User: The target is a DUF4143 domain-containing protein from Actinomycetes.

Target sequence: MDVILENRQRQVVAIEVKAASTVRSDDFTGLRRVADRLGDDLIAGIVLYTGTSTLPFGDRMRAVPVSALWQL

Starting minibinder: ESRKKWKIRIKIRNPNNGREEEVTIYLTYDRKKGILRIRVELNKEELDEWEGELKVSEDEEEKLMLLIGAAIFAAIEIRLEQRASSS

Predicted complex (target, then binder):
Amino acid sequence: MDVILENRQRQVVAIEVKAASTVRSDDFTGLRRVADRLGDDLIAGIVLYTGTSTLPFGDRMRAVPVSALWQL
Amino acid sequence: ESRKKWKIRIKIRNPNNGREEEVTIYLTYDRKKGILRIRVELNKEELDEWEGELKVSEDEEEKLMLLIGAAIFAAIEIRLEQRASSS
């Protein structure tokens, strides 16, 4: 787990960074463990990767391309 | 100074009302403490403030802050999608 961000209401965004262009369901094992512990307090579990598309990996779980913001 | 700041500005369409809105993400990283603070504004109104521990080498700070900005934006999108689907 690379980054845990918490707001004042104890709601959490958990982030992992993967230096790869591919993501698999196993990359979310740690994030799903956090979701099991926190329940609705987990807002999102995000794996950042070097691919091109935002991909869903279940409830509140997304793989997000790092390049998306560099074009802004 | 041990603190650096980044600002990311993103225009989105709000799925609840169809309006174009502006999300601004401010990141402040305190290198000595290893603490990242993130403040998010929607249409210049504060939406939320996040804090977490982070250790990063100086030469990777800008790259990692952009990565974290992308993750926060995705989290905001997830929250907006949930509101739309629950109504």

Reply: All structures and binding outcomes discussed here are computed, not measured.

User: The first candidate is A71L+R79F, in the binder's helix. A71 rests against target I15, I46 and L48, and R79 hydrogen-bonds to target Q11. What happens?

Reply: Predicted binding is greatly reduced, so the starting sequence remains the working design. The complex cannot be modelled reliably. Leucine may be too big for the space alanine occupies, though the loss of the arginine's hydrogen bond could also matter.

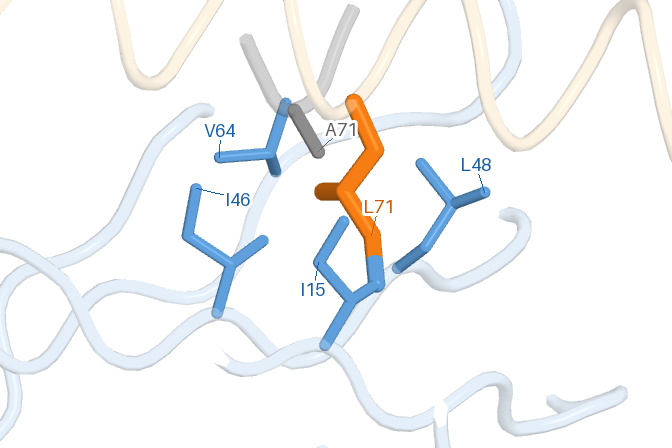
A71L near target I15, I46 and L48, with the old side chain gray, the new one orange and target residues blue. The close-ups each come from a single predicted structure, whose polar contacts are dashed; only those that persist from model to model count as bonds in the text.

User: What about W50F? The tryptophan, on the binder's fourth strand, lies against target L5, E6, N7 and V13.

Reply: The modelled interface improves greatly, and this becomes the working design. F50 keeps those contacts and adds target I43, while binder I72 now meets target V13. The smaller, wholly nonpolar ring probably settles better among these hydrophobic side chains.

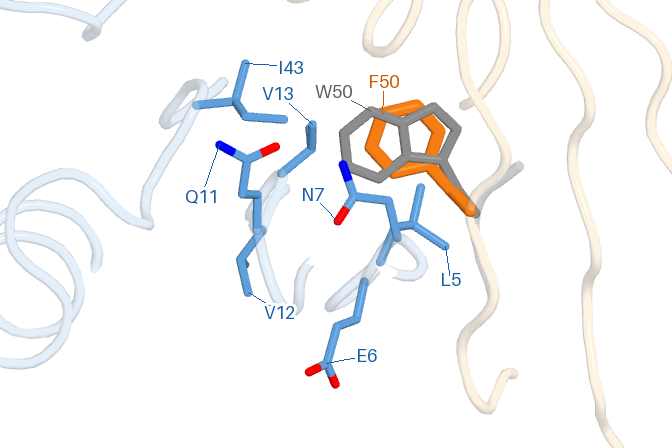
W50F with target L5, E6, N7, V13 and I43.

User: Next is E77Q+I78E+E81D, in the helix. E77 grazes target R62, I78 leans on target R60 and R62, and E81 forms a salt bridge with R62.

Reply: Predicted binding is weaker, and the mutations are dropped. Q77 and D81 have no lasting contact, and E78 only skims R62. Binder A74 gains a backbone hydrogen bond to R62, but binder R79 loses a contact with target I43. Aspartate may be too short for the salt bridge, and glutamate may cover the arginines' carbon chains less well than isoleucine.

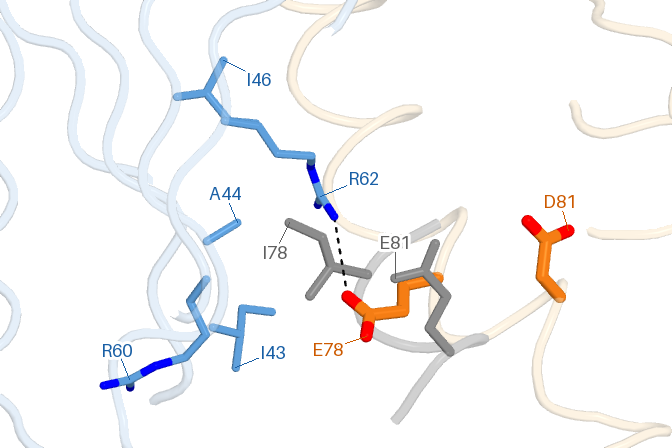
I78E and E81D near target R60 and R62.

User: And E51F+L66R? Binder E51 makes a backbone-to-backbone hydrogen bond with target E6, and binder L66 touches target W70.

Reply: The pair is predicted to improve binding and joins the working design. Both contacts survive, while binder I72 loses target V13 and binder F73 loses target L72. A backbone bond can outlast a side-chain swap, and removing a negative charge near E6 might help. The contacts themselves don't explain the gain or single out either mutation.

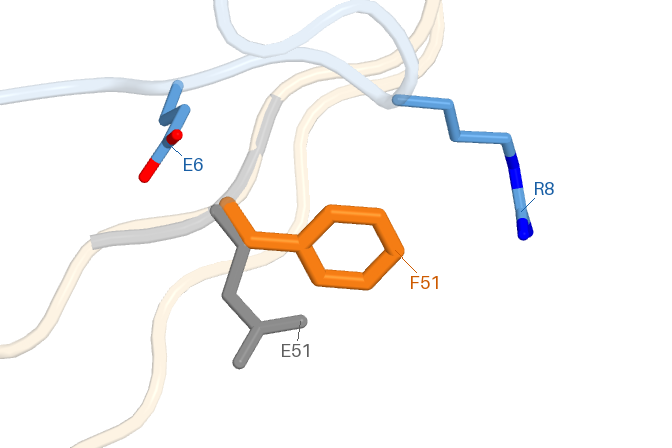
E51F beside target E6 and R8.

User: How does L36Y fare? This leucine, on the binder's third strand, only brushes target L5.

Reply: It is far inferior by the score and is discarded. Y36 makes no persistent target contact, binder L64 loses target M1, and binder L67 picks up target V17. These shifts suggest that the bulkier tyrosine disturbs how the binder's helix sits.

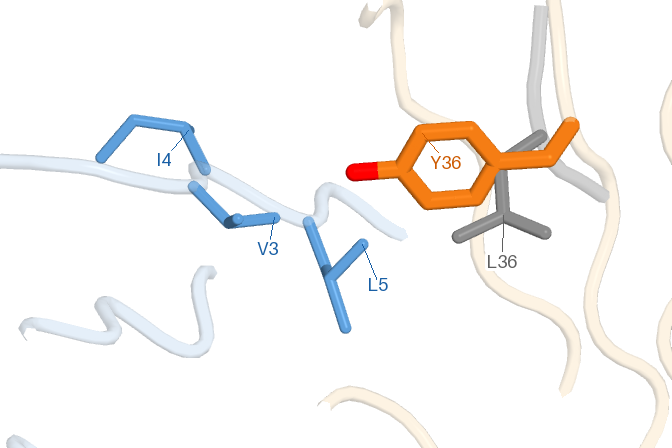
L36Y near target V3, I4 and L5.

User: Consider A75E+E81R. Binder A75 sits against target V13, and E81 pairs with target R62.

Reply: The modelled interface deteriorates sharply, so neither is kept. E75 takes over the salt bridge with R62, and R81 has no stable partner. Binder A74 gains target V64, but F50 loses target I43 and I78 loses target R60. A charge at a small nonpolar site and a positive residue near R62 are both plausible causes.

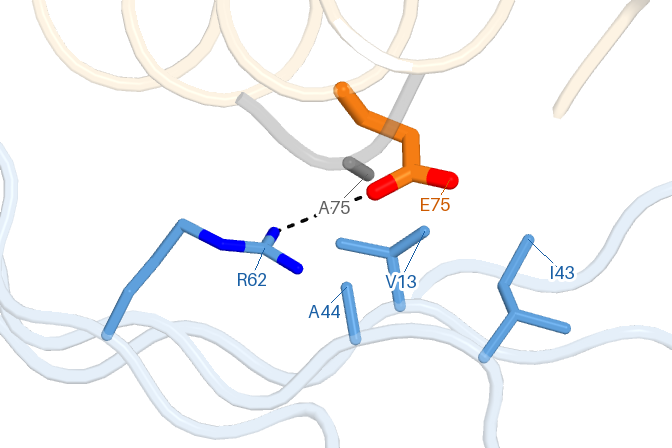
A75E with target V13, I43, A44 and R62.

User: What of I10Q+F50L? I10, on the binder's first strand, contacts target L69, and F50 covers target L5, E6, N7, V13 and I43.

Reply: Predicted binding is much weaker, and the working design stands. No dependable binding arrangement emerges. Losing the aromatic ring or making position 10 polar could be responsible, and this candidate cannot separate them.

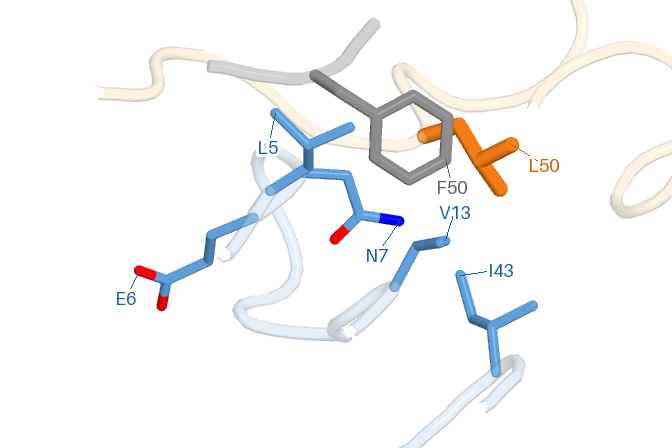
F50L laid onto the earlier design's pose, near target L5, V13 and I43.

User: Then comes R9A+Q82A. Binder R9 has no regular target partner, while Q82, late in the helix, rests on target R60.

Reply: Predicted binding is essentially unchanged, and the pair is not adopted. Neither alanine holds a target contact, so the glutamine's touch on R60 seems to be worth little.

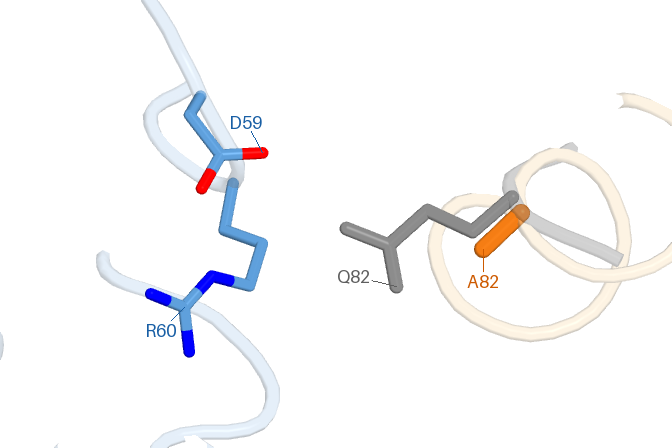
Q82A near target D59 and R60.

User: And Q82T alone, replacing that same glutamine against target R60?

Reply: It scores about level with the working design, which stays. The shorter threonine also lets go of R60, supporting the idea that this neutral contact is dispensable.

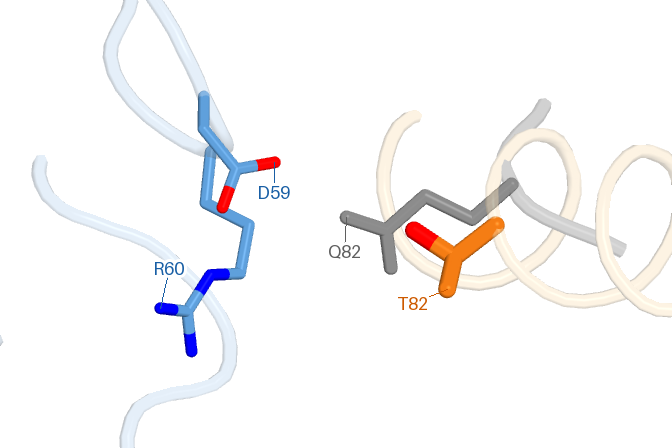
Q82T beside target D59 and R60.

User: What does I8A do? The isoleucine, on the binder's first strand, touches target L69.

Reply: It leaves predicted binding much the same and is not carried forward. Alanine hardly reaches L69, so this hydrophobic contact is probably peripheral.

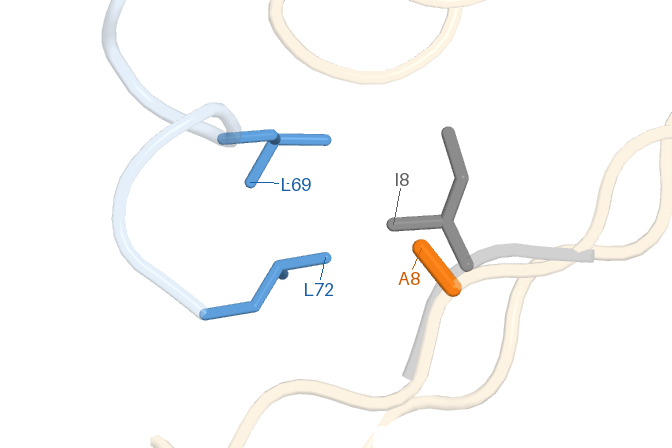
I8A with target L69 and L72.

User: Now D48E+F50M, both on the fourth strand. D48 touches and hydrogen-bonds to target N7, and F50 lies over the patch around target L5 and V13.

Reply: This is predicted to impair binding severely and is set aside. The model finds no trustworthy placement for the binder. Flexible methionine may be a poor substitute for a flat ring, and the longer glutamate may misalign the bond to N7.

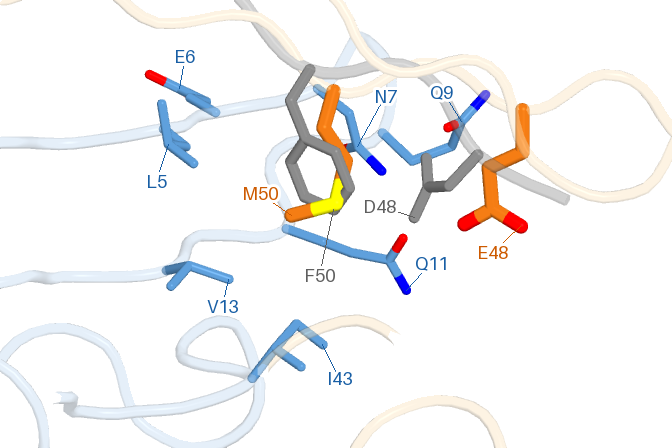
D48E and F50M near target L5, N7, V13 and I43.

User: How about A70L? This alanine in the binder's helix contacts only target L69.

Reply: Predicted binding is stronger, and L70 enters the working design. It keeps L69 and reaches target L48, V64, V66 and A68. Binder R66 also gains L69 and I72 regains target V13, although I10 loses L69. Leucine likely fills a hydrophobic hollow that alanine leaves largely empty.

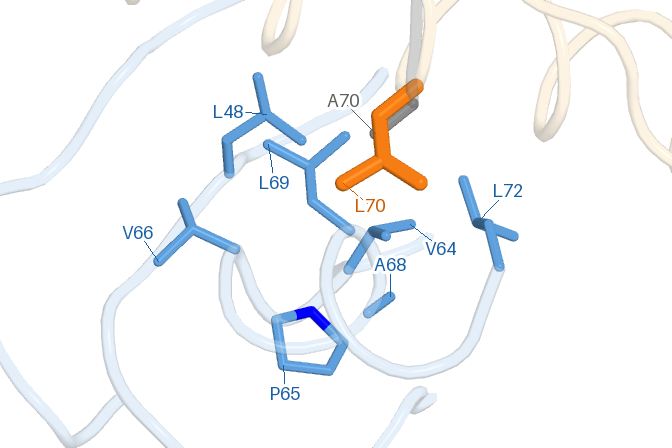
A70L among target L48, V64, V66, A68 and L69.

User: Next is R79S. In the working design, this arginine lies against target I43.

Reply: There is no appreciable change in predicted binding, and R79 stays. Serine only grazes I43, so the long side chain appears unnecessary. That casts more suspicion on A71L in the first candidate, though phenylalanine at 79 could bring problems of its own.

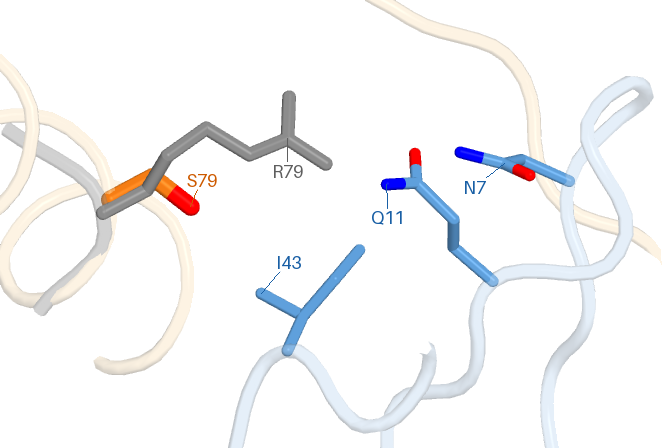
R79S near target N7, Q11 and I43.

User: What about L67V+A74V, in the helix? L67 contacts target V66 and L69, and A74 lightly brushes target I46, R62 and V64.

Reply: The modelled interface deteriorates, and both are dropped. V67 keeps V66 but trades L69 for target L48, which binder L70 loses. V74 presses more firmly on I46, R62 and V64. The added bulk may shift the helix, and valine's branching is generally less suited to helices, but either mutation could account for the result.

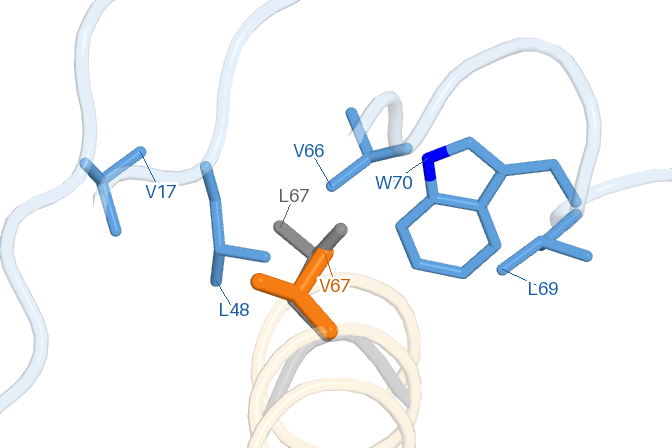
L67V with target L48, V66 and L69.

User: And K11L+R83A? Neither binder K11, on the first strand, nor R83, in the helix, has a consistent target contact.

Reply: Predicted binding is effectively unchanged, so the working design is left alone. The replacements stay clear of the target too, as expected for positions outside the interface.

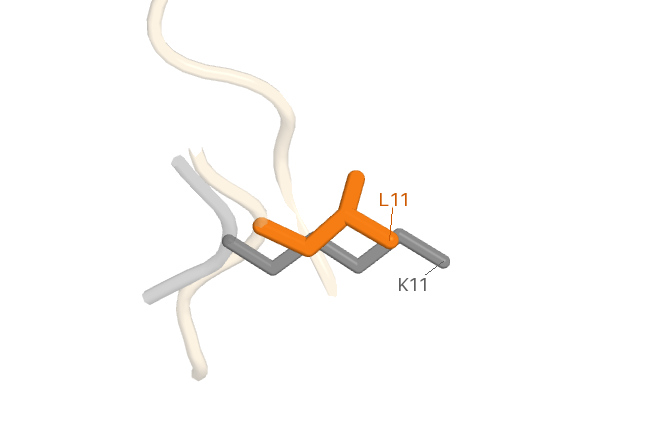
K11L, with no target residue close enough to be drawn.

User: Take I8L+I10K+Q82R. By now binder I8 has no lasting contact, I10 touches target L72, and Q82 rests on target R60.

Reply: Predicted binding is improved, and all three pass into the working design. L8 remains uninvolved, K10 keeps L72, and binder F73 regains L72. R82 forms a salt bridge with target D59 while lying against R60, despite their like charges. That bridge, which glutamine, alanine and threonine cannot make, is a plausible source of the gain, but R82 is not tested alone.

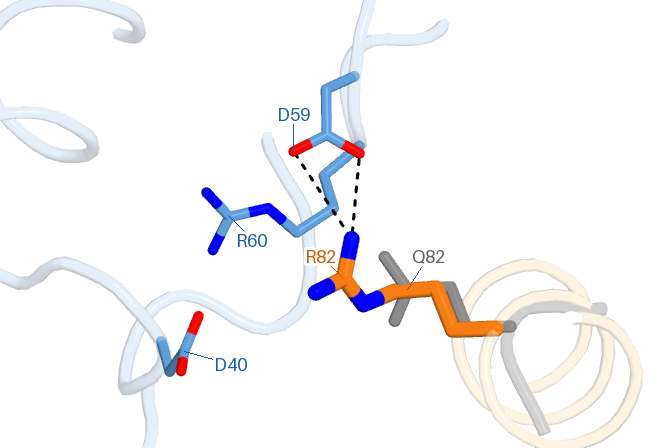
Q82R with target D40, D59 and R60.

User: What happens with K7T+K44G+I72V? Binder K7, on the first strand, and K44, in a loop, don't engage the target. I72 meets target L5 and V13.

Reply: The score is about the same, and none is retained. T7 and G44 stay out of the interface, while V72 loses V13 and just skims L5. Position 72 seems to tolerate a slightly smaller hydrophobic residue.

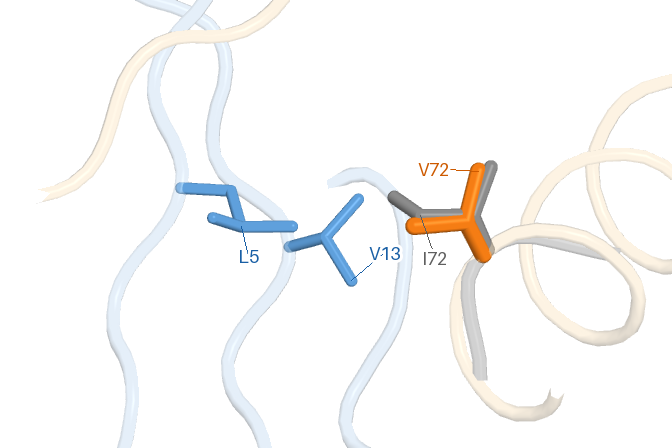
I72V near target L5 and V13.

User: And F50L by itself? The phenylalanine still contacts target L5, E6, N7, V13 and I43.

Reply: Predicted binding is drastically reduced, so F50 stays. No credible complex is modelled. This mutation alone could therefore account for the earlier I10Q+F50L result. Since tryptophan also supports a modelled interface, whereas the leucine and methionine candidates do not, the site probably needs an aromatic ring as well as hydrophobicity.

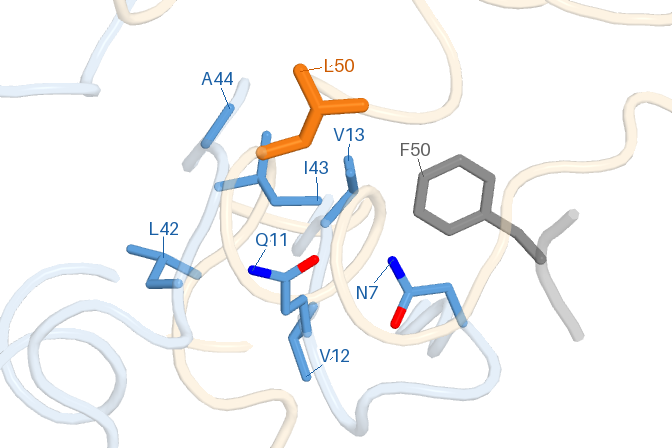
F50L laid onto the earlier design's pose, near target N7, V13 and I43.

User: What about L70N+E81R+R82Q? Binder L70 nestles among target L48, V64, V66, A68 and L69. E81 bridges to target R62, and R82 bridges to target D59 while touching R60.

Reply: The combination is far inferior by the score and is not adopted. N70 keeps only L69, R81 has no steady partner, and Q82 touches R60 without bridging to D59. Binder K10 and F73 both lose target L72. Putting a polar residue in the hydrophobic hollow and removing the salt bridges probably both hurt, in unknown proportions.

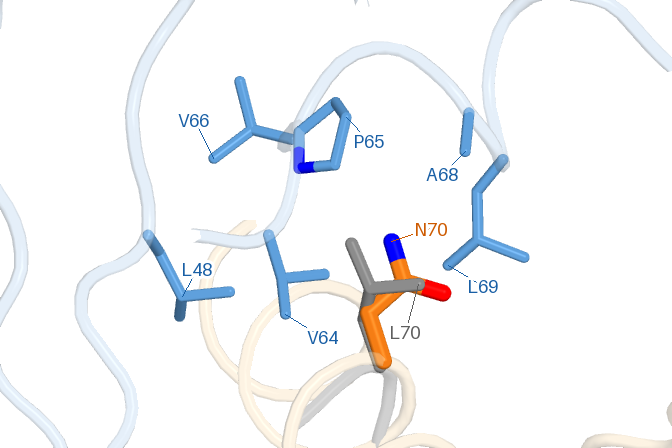
L70N among target L48, V64, V66, A68 and L69.

User: Which design is best overall?

Reply: It is the one carrying I8L+I10K+W50F+E51F+L66R+A70L+Q82R. Its predicted binding is far stronger than that of the starting design, and its interface is modelled with confidence.

Final sequence: ESRKKWKLRKKIRNPNNGREEEVTIYLTYDRKKGILRIRVELNKEELDEFFGELKVSEDEEEKLMRLIGLAIFAAIEIRLERRASSS

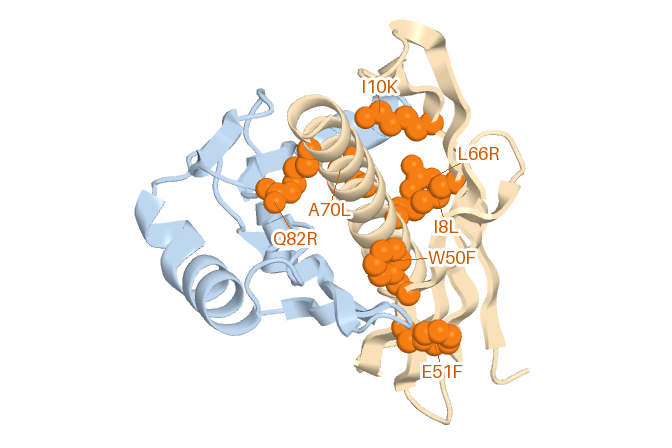
The whole final complex, with the target pale blue, the binder pale orange and side chains that differ from the start as orange spheres.

User: What does this target want from a binder?

Reply: The predictions favor a binder that holds one hydrophobic face with both a strand and a helix. The clearest preferences, each shown by a single mutation, are phenylalanine at binder position 50, over target L5, V13 and I43, and leucine at 70, in the hollow lined by target L48, V64, V66, A68 and L69. Along the strand, the best design also keeps hydrogen bonds from D48 to target N7 and from the backbone of 51 to target E6, plus a salt bridge from E49 to target R8.

On the evidence of combined mutations, the predictions also favor small alanines at binder 71, 74 and 75, leucine at 67, and isoleucine at 78 against the target's arginines. Nearby they favor complementary charges, with glutamate at 81 for target R62 and arginine at 82 for target D59. Binder positions 8, 72 and 79 accept smaller residues, and 7, 9, 11, 44 and 83 appear to matter little.

The changes to avoid, by these predictions, are leucine for the ring at 50 and tyrosine at 36, and probably also extra bulk at 71, polar residues at 70, 75 or 78, and a positive charge at 81.